Target, a LysM peptidoglycan-binding domain-containing protein from Oscillatoriales: MTQTYIVKKGETLADIAEMFYGTRNWKPIYDANRNVIGPNPNAIVPDRQLLIPDLYTVQTGDTLARIAKSYYGNPYDWPRIYKANRDLIGNDPKKIIPGQLLVIPG

Starting nanobody: QVQLQESGGGLVQAGGSLRLSCAASGSSISDLVVGWYRQAPGKQREFVAISKDDRTLYAGSVKGRFTISRDNAKNTVYLQMNSLEPEDTAVYYCNVREGNFGYWGQGTQVTVSA

The predicted pose of the binder on its target:
């Protein structure tokens, strides 16, 4: 489920990511809002509404395919989730852990 | 590993106030991102308030009316809700993030009557 957020004066995408994700991983926010932000991720404008990709908490029994089916209606879209969370998940897309926070690209 | 228990929800008339509490156990929340989210029937879950260290973030619809706070000695997060409106009716969820892991409470129902 994608959240929305209205940019405050002086905020960067990294500041917003830190509050929503607990890390400064701003790229998923930029990618979801490329049309509104334009080619420079540092050029965000106050009072603009941004789509904030959801931060999904992995449940017992989840696979990336089941999560993709839930968010996209298509389990074969799981590589989008894997690519966005590659550093966290590592080399094996089957190794997700309950409680783990995954960014779900928009 | 972190367990969360919300309380303080209920029925209140428009213009009224409620204070939600979220007691955490299993780990200290003092250095963690803590927050309140809400979900009304038929709507997407939305953030309400998020706190980390001395920074806070509020949804525009609640700014000036709601205040997130925490008592690290009691390992508890609060949401003070003033000037409540029927549009604030929702299940309110406490959320804590520790590293790459997130934890949610069961939710507490807030109902604001006209």
């Amino acid at each position: 489920m994608t959240q929305t957020y209205i940019v405050k004066k002086g905020e960067t995408l990294a500041d917003i990511a830190e509050m929503f994700y607990g890390t400064r991983n701003w790229k998923p926010i930029y990618d979801a809002n490329r049309n509104v932000i334009g080619p420079n991720p540092n050029a965000i404008v106050p009072d603009r509404q941004l789509l904030i990709p959801d931060l999904y908490t992995v449940q017992t029994g989840d696979t990336l395919a089941r999560i993709a089916k839930s968010y996209y209606g298509n389990p074969y879209d799981w590589p989008r989730i894997y690519k966005a969370n590659r550093d966290l998940i590592g080399n094996d897309p089957k190794k997700i852990i309950p409680g783990q926070l995954l960014v779900i690209p928009g | 590993q972190v367990q969360l228990q919300e309380s303080g929800g209920g029925l209140v008339q428009a213009g009224g106030s409620l204070r939600l509490s979220c007691a955490a156990s299993g780990s200290s929340i003092s250095d963690l991102v803590v927050g309140w989210y809400r979900q009304a029937p038929g709507k997407q879950r939305e953030f309400v308030a998020i706190s980390k260290d001395d920074r806070t973030l509020y949804a525009g619809s609640v700014k000036g009316r709601f205040t997130i706070s925490r008592d690290n000695a009691k390992n508890t997060v609060y949401l003070q809700m003033n000037s409540l409106e029927p549009e604030d009716t929702a299940v309110y969820y406490c959320n804590v993030r520790e590293g790459n892991f997130g934890y949610w409470g069961q939710g507490t129902q807030v109902t604001v009557s006209a």

The site included a helical stretch of the target bearing acidic Asp15 and Glu18 and hydrophobic Met19, Phe20 and Tyr21, along with strand residues such as Tyr5, Leu55 and Gly99 to Leu101. Both chains are numbered sequentially, not by an antibody scheme. All structures and binding effects here were computed, not measured. The starting nanobody, which had no reliable modelled pose, served as the first lead.

Round 1 combined L57F in CDR2 with N100L and G102A in CDR3, and predicted binding was weaker. All three added hydrophobic bulk, but neither design had a dependable pose, so contacts could not explain the difference.

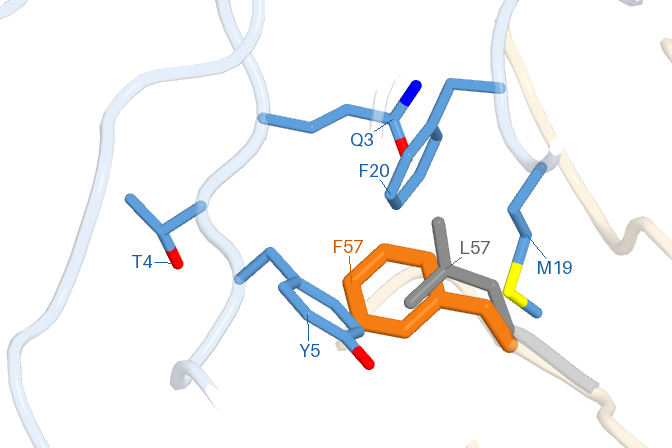
L57F near target Tyr5, Met19 and Phe20, with the old binder laid onto the new pose, the old side chain gray, the new one orange and target residues blue. Throughout, dashed lines are the polar contacts of just the one model drawn; a bond that most other predictions lack is treated as absent in the text.

Round 2 paired V33R in CDR1 with S51V in CDR2, and the modelled interface improved. A defined pose emerged, in which Arg33 hydrogen-bonded to the backbone of target Met19 and Phe20 and rested against Gly22. Binder Val51 made no consistent contact. Arginine suits the exposed carbonyls at a helix end, making it the likelier contributor, though the mutations were not separated. Both entered the current lead.

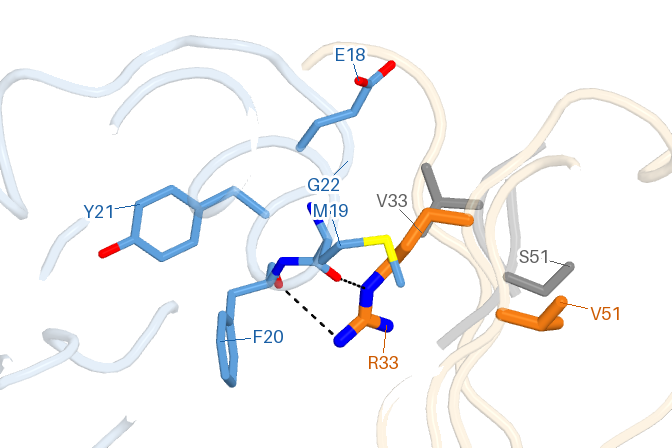
V33R and S51V, with target residues Glu18 to Gly22.

In round 3, R33M and T56Q gave a much poorer predicted binder. Binder Thr56 had only grazed target Lys8 and Met19, whereas Arg33 had supplied hydrogen bonds that a methionine side chain cannot make. Their removal may explain why the pose became uncertain.

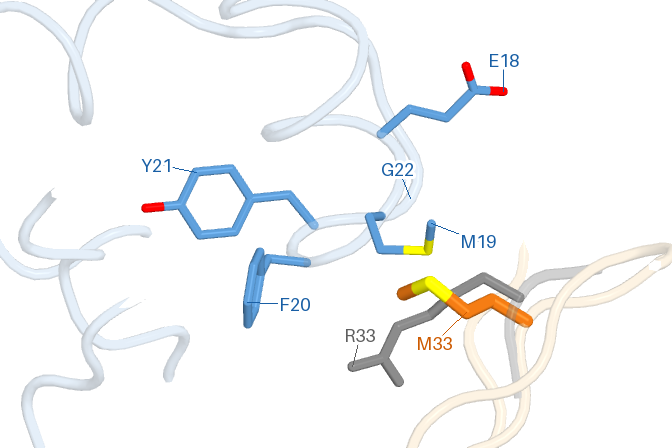
R33M beside target residues Glu18 to Gly22.

Round 4 tried T56S with N100Y, and predicted binding weakened. In the current lead, Asn100 lay against target Leu88 and shared a backbone hydrogen bond with target Leu101. The variant could not be placed reliably, leaving it unclear whether the bulky tyrosine or the smaller serine was responsible.

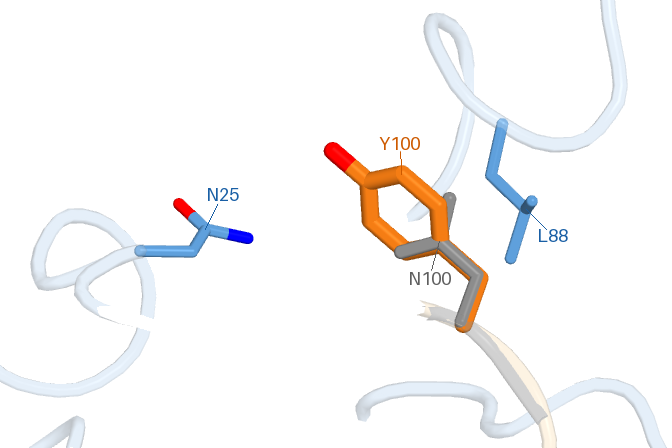
N100Y with target Asn25 and Leu88.

With R97T, N100S and F101V in round 5, the modelled interface deteriorated sharply. Binder Arg97 had hydrogen-bonded to the backbone of target Phe20 while lying across Tyr21, Leu55 and Leu101, and binder Phe101 had covered target Gly99 and Gln100. Shortening three CDR3 side chains probably removed too much of this surface, and no clear pose remained.

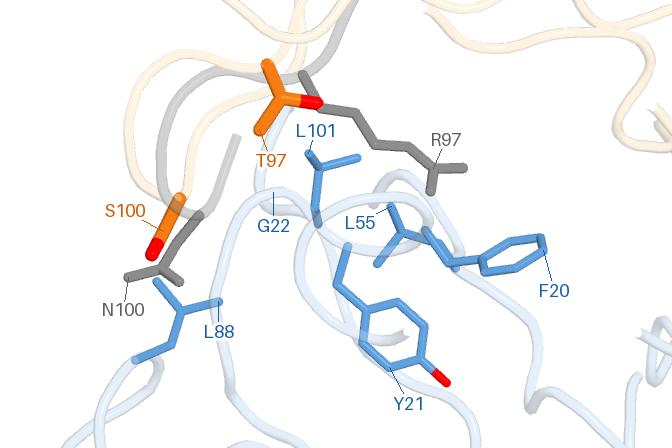
R97T and N100S with target Phe20, Tyr21, Leu55, Leu88 and Leu101.

Round 6 introduced R33T and L57I, and predicted binding was stronger. Thr33 gave up the arginine's hydrogen bonds and only brushed target Met19. Ile57, like the leucine before it, sat on the hydrophobic patch of target Tyr5, Met19 and Phe20. Elsewhere, binder Arg97 gained a hydrogen bond to the backbone of target Met19, and the backbone of binder Thr56 gained one to target Lys8. Binder Phe47 left target Gln3, and binder Asp53 no longer sat near the like charge of target Glu18.

One reading is that Arg97 took over at the helix end, making a second arginine dispensable. Both mutations were carried forward.

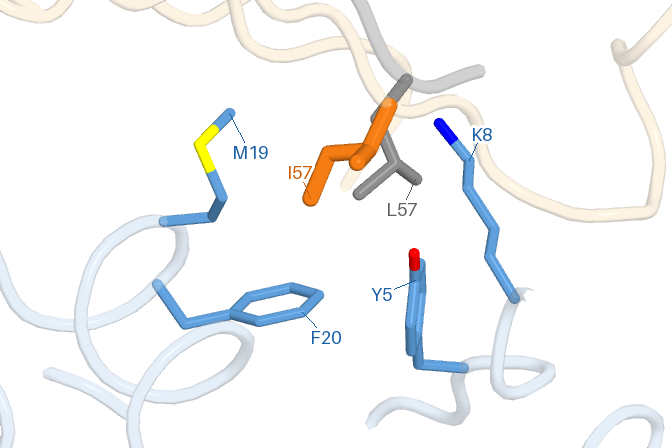
L57I among target Tyr5, Lys8, Met19 and Phe20.

Round 7, with R97Y and N100V, produced a far poorer predicted binder. In the current lead, Arg97 hydrogen-bonded to the backbone of target Met19, Phe20 and Tyr21. The variant had arginine at neither binder position 33 nor 97, a plausible reason for its lack of a settled pose.

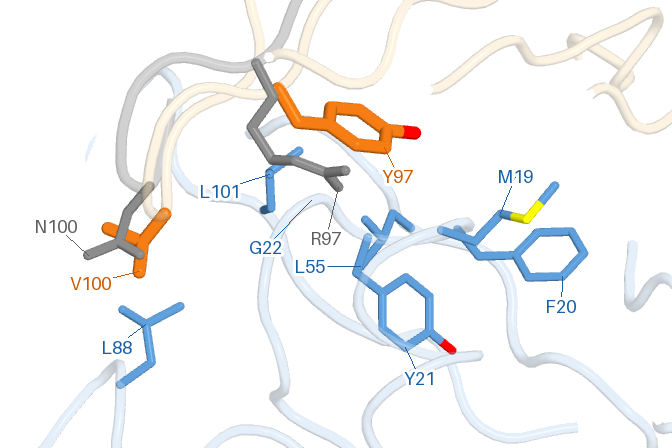
R97Y and N100V with target Met19 to Gly22, Leu55, Leu88 and Leu101.

I57F and G102V followed in round 8, and predicted binding was much weaker. Ile57 had fitted against target Tyr5, Met19 and Phe20, while binder Gly102 had paired its backbone with that of target Gly99. A larger ring or a branched side chain might crowd these spots, but there was no trustworthy pose to show it.

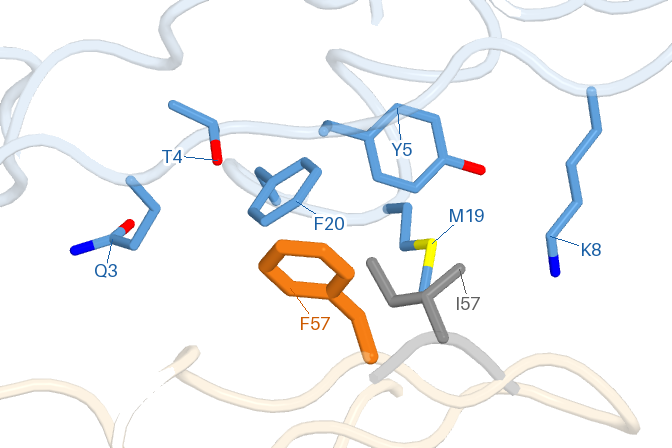
I57F near target Tyr5, Lys8, Met19 and Phe20.

Round 9 brought G99P, N100F and G102S, and the modelled interface deteriorated greatly. Binder position 99 shifted its light contact from target Leu101 to Gly22 and Thr23. Phe100 still met target Leu88, both backbone bonds to the target strand survived, and Ser102 added contact with target Leu101. Binder Phe47 returned to target Gln3, but Arg97 lost its bond to target Met19. Proline may have strained the loop, although these modest contact changes did not account for so large a drop.

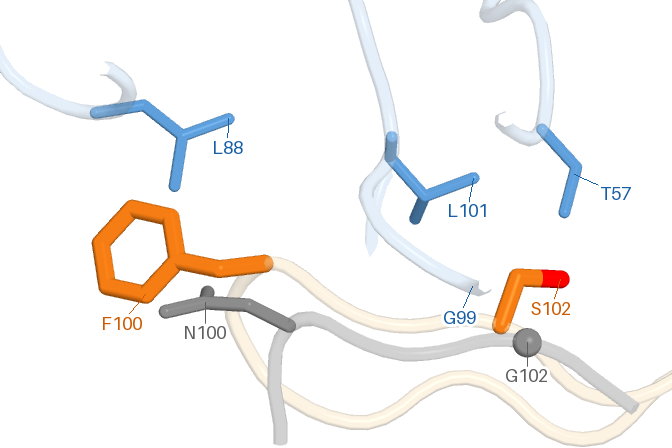
N100F and G102S with target Thr57, Leu88, Gly99 and Leu101.

In round 10, R55S, R97S and F101G made predicted binding far weaker. They removed the salt bridge from binder Arg55 to target Glu18, the Arg97 bonds to the helix end, and the ring that covered target Ile97, Gly99 and Gln100. The pose became unreliable, and no single loss could be blamed.

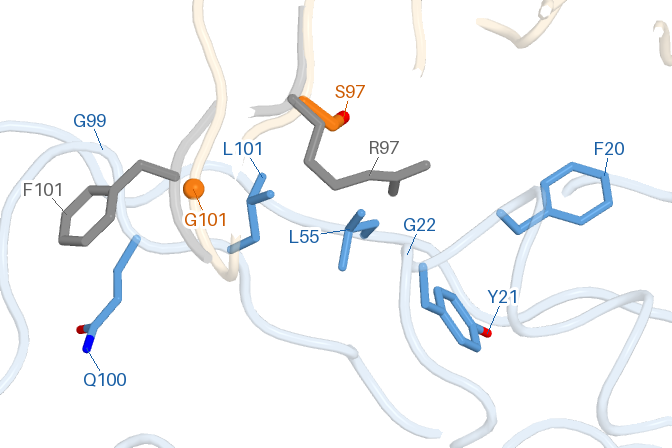
R97S and F101G, with the variant laid onto the earlier design's pose, near target Phe20, Tyr21, Leu55 and Gly99 to Leu101.

The round 11 variant, carrying N100T and G102D, was a much poorer predicted binder. Both positions had formed backbone bonds with the target strand, at Leu101 and Gly99 respectively. A charged aspartate could be costly beside that leucine, but without a firm pose this remained conjecture.

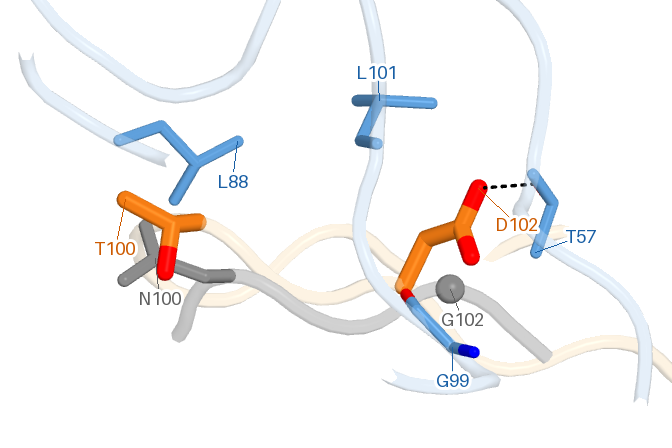
N100T and G102D with target Thr57, Leu88, Gly99 and Leu101.

Round 12 combined T33R, R97Y and N100V, and the modelled interface improved greatly. Where threonine had scarcely reached the target, Arg33 hydrogen-bonded to the backbone of target Met19 and Phe20 and pressed against Met19 and Gly22. Tyr97 gave up the old arginine's hydrogen bonds and lay on target Tyr21, Leu55 and Leu101, a hydrophobic surface suited to a ring. Val100 kept the contact with target Leu88 and the backbone bond to Leu101, and binder Lys52 gained a salt bridge with target Glu18.

This design differed from the round 7 variant only at position 33, so Arg33 made the difference between them. Position 97 was apparently free to become aromatic once another arginine held the helix end. All three mutations joined the current lead.

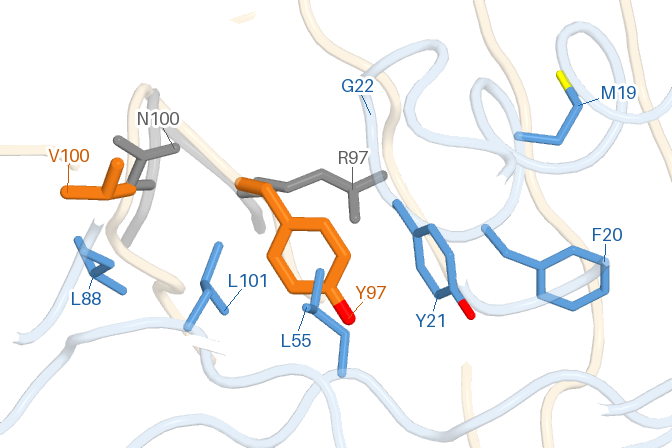
R97Y and N100V with target Met19 to Gly22, Leu55, Leu88 and Leu101.

After Y97D and G102R in round 13, predicted binding was far weaker. Short, charged Asp97 only skimmed target Tyr21, Gly22 and Leu101, probably a poor substitute for the ring. Arg102 reached the backbone of target Phe20 and touched Leu101, but the backbone bond to target Gly99 was gone. Binder Arg33 lost its hold on target Phe20 and Gly22, and the Lys52 salt bridge broke. New contacts between binder Phe47 and target Gln3 did not compensate.

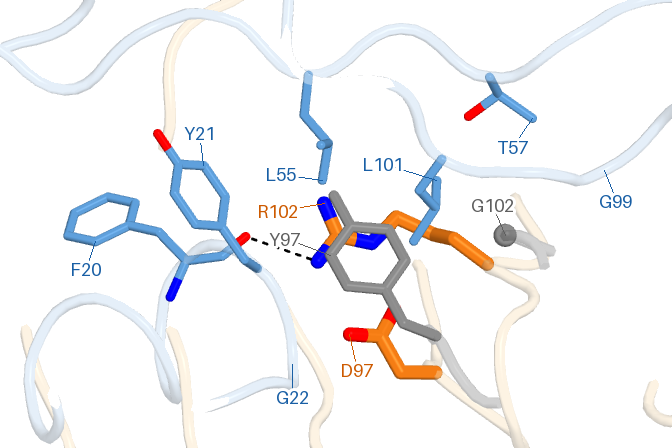
Y97D and G102R with target Phe20 to Gly22, Leu55, Gly99 and Leu101.

Round 14 tested K52Q and F101M, and the modelled interface deteriorated markedly. Met101 touched target Gly99 and Gln100, as phenylalanine had. Neutral Gln52 stayed against target Met19 but lost Glu18 and its salt bridge. Binder Arg33 lost its bond to target Met19 and its contact with Gly22, and binder Ile50 left Met19, while Phe47 picked up target Gln3. The losses clustered at the helix, which pointed to K52Q without proving it.

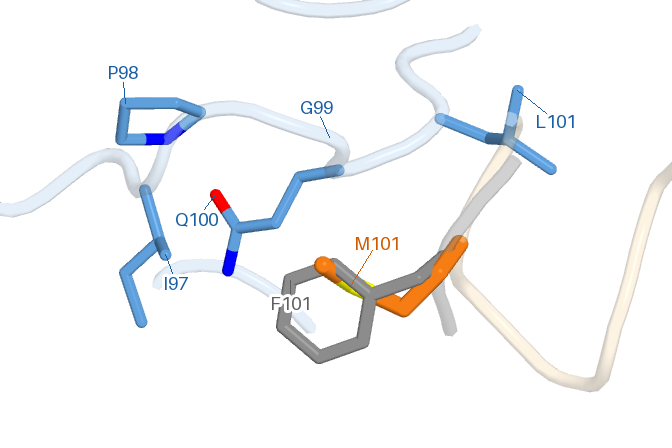
F101M beside target residues Ile97 to Leu101.

R33V and V100G, in round 15, yielded a far poorer predicted binder. Valine could not reproduce the Arg33 hydrogen bonds, and glycine had no side chain to offer target Leu88. As in round 7, neither binder position 33 nor 97 held arginine, and the pose was unresolved.

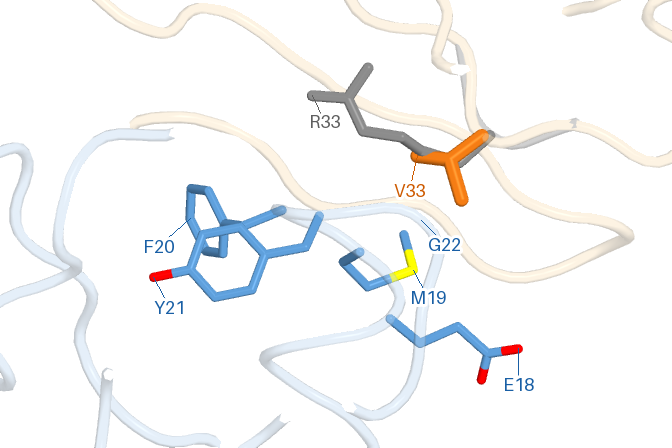
R33V, with the variant laid onto the earlier design's pose, near target Glu18 to Gly22.

Round 16 made R33K and I57T, and predicted binding was much weaker. Lysine kept the charge but lacked the flat guanidinium group with which Arg33 could bridge target Met19 and Phe20. Threonine was smaller and more polar than the isoleucine lying on target Tyr5, Met19 and Phe20. Either change could have cost the variant its defined pose.

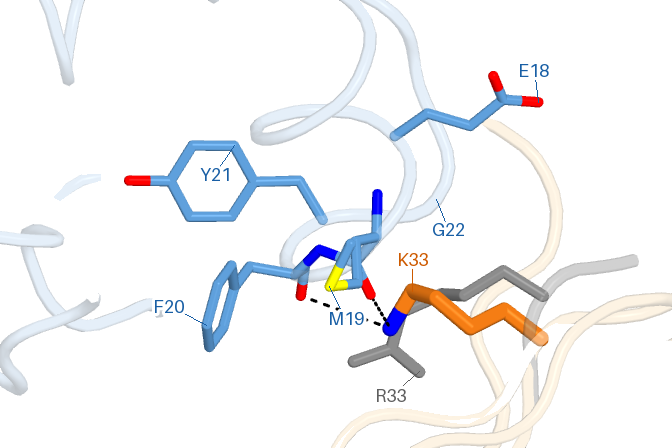
R33K beside target residues Glu18 to Gly22.

The best design overall came from round 12. It was a far better predicted binder than the start, had a confidently modelled interface, and carried V33R, S51V, L57I, R97Y and N100V.

Final nanobody: QVQLQESGGGLVQAGGSLRLSCAASGSSISDLRVGWYRQAPGKQREFVAIVKDDRTIYAGSVKGRFTISRDNAKNTVYLQMNSLEPEDTAVYYCNVYEGVFGYWGQGTQVTVSA

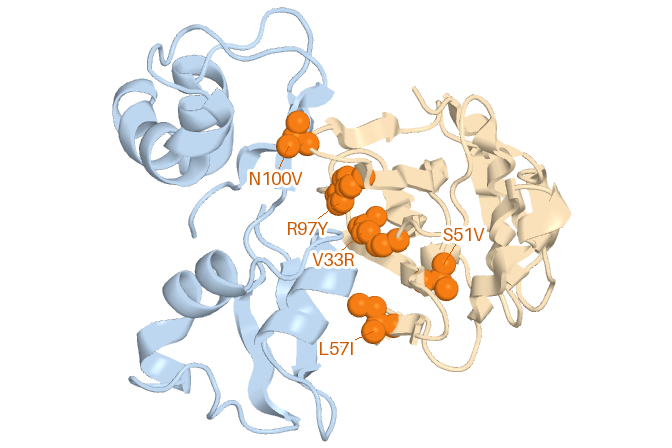
The whole final complex, with the target pale blue, the binder pale orange and side chains that differ from the start as orange spheres.

For this target, the predictions favored a binder arginine hydrogen-bonded to the backbone of target Met19 and Phe20, best placed at position 33, with Tyr97 covering target Tyr21, Leu55 and Leu101. In CDR2 they favored aliphatic Ile57 on target Tyr5, Met19 and Phe20, and positively charged Lys52 facing target Glu18. In CDR3, the preferred loop paired the backbones of Val100 and Gly102 with the target strand and laid Phe101 over it.

The predictions disfavored designs with arginine at neither 33 nor 97, a short polar residue at 97, or phenylalanine or threonine at 57. Every variant that replaced binder Lys52, Phe101 or Gly102 also fared worse, though always alongside other mutations, so keeping those three is a precaution rather than a demonstrated requirement.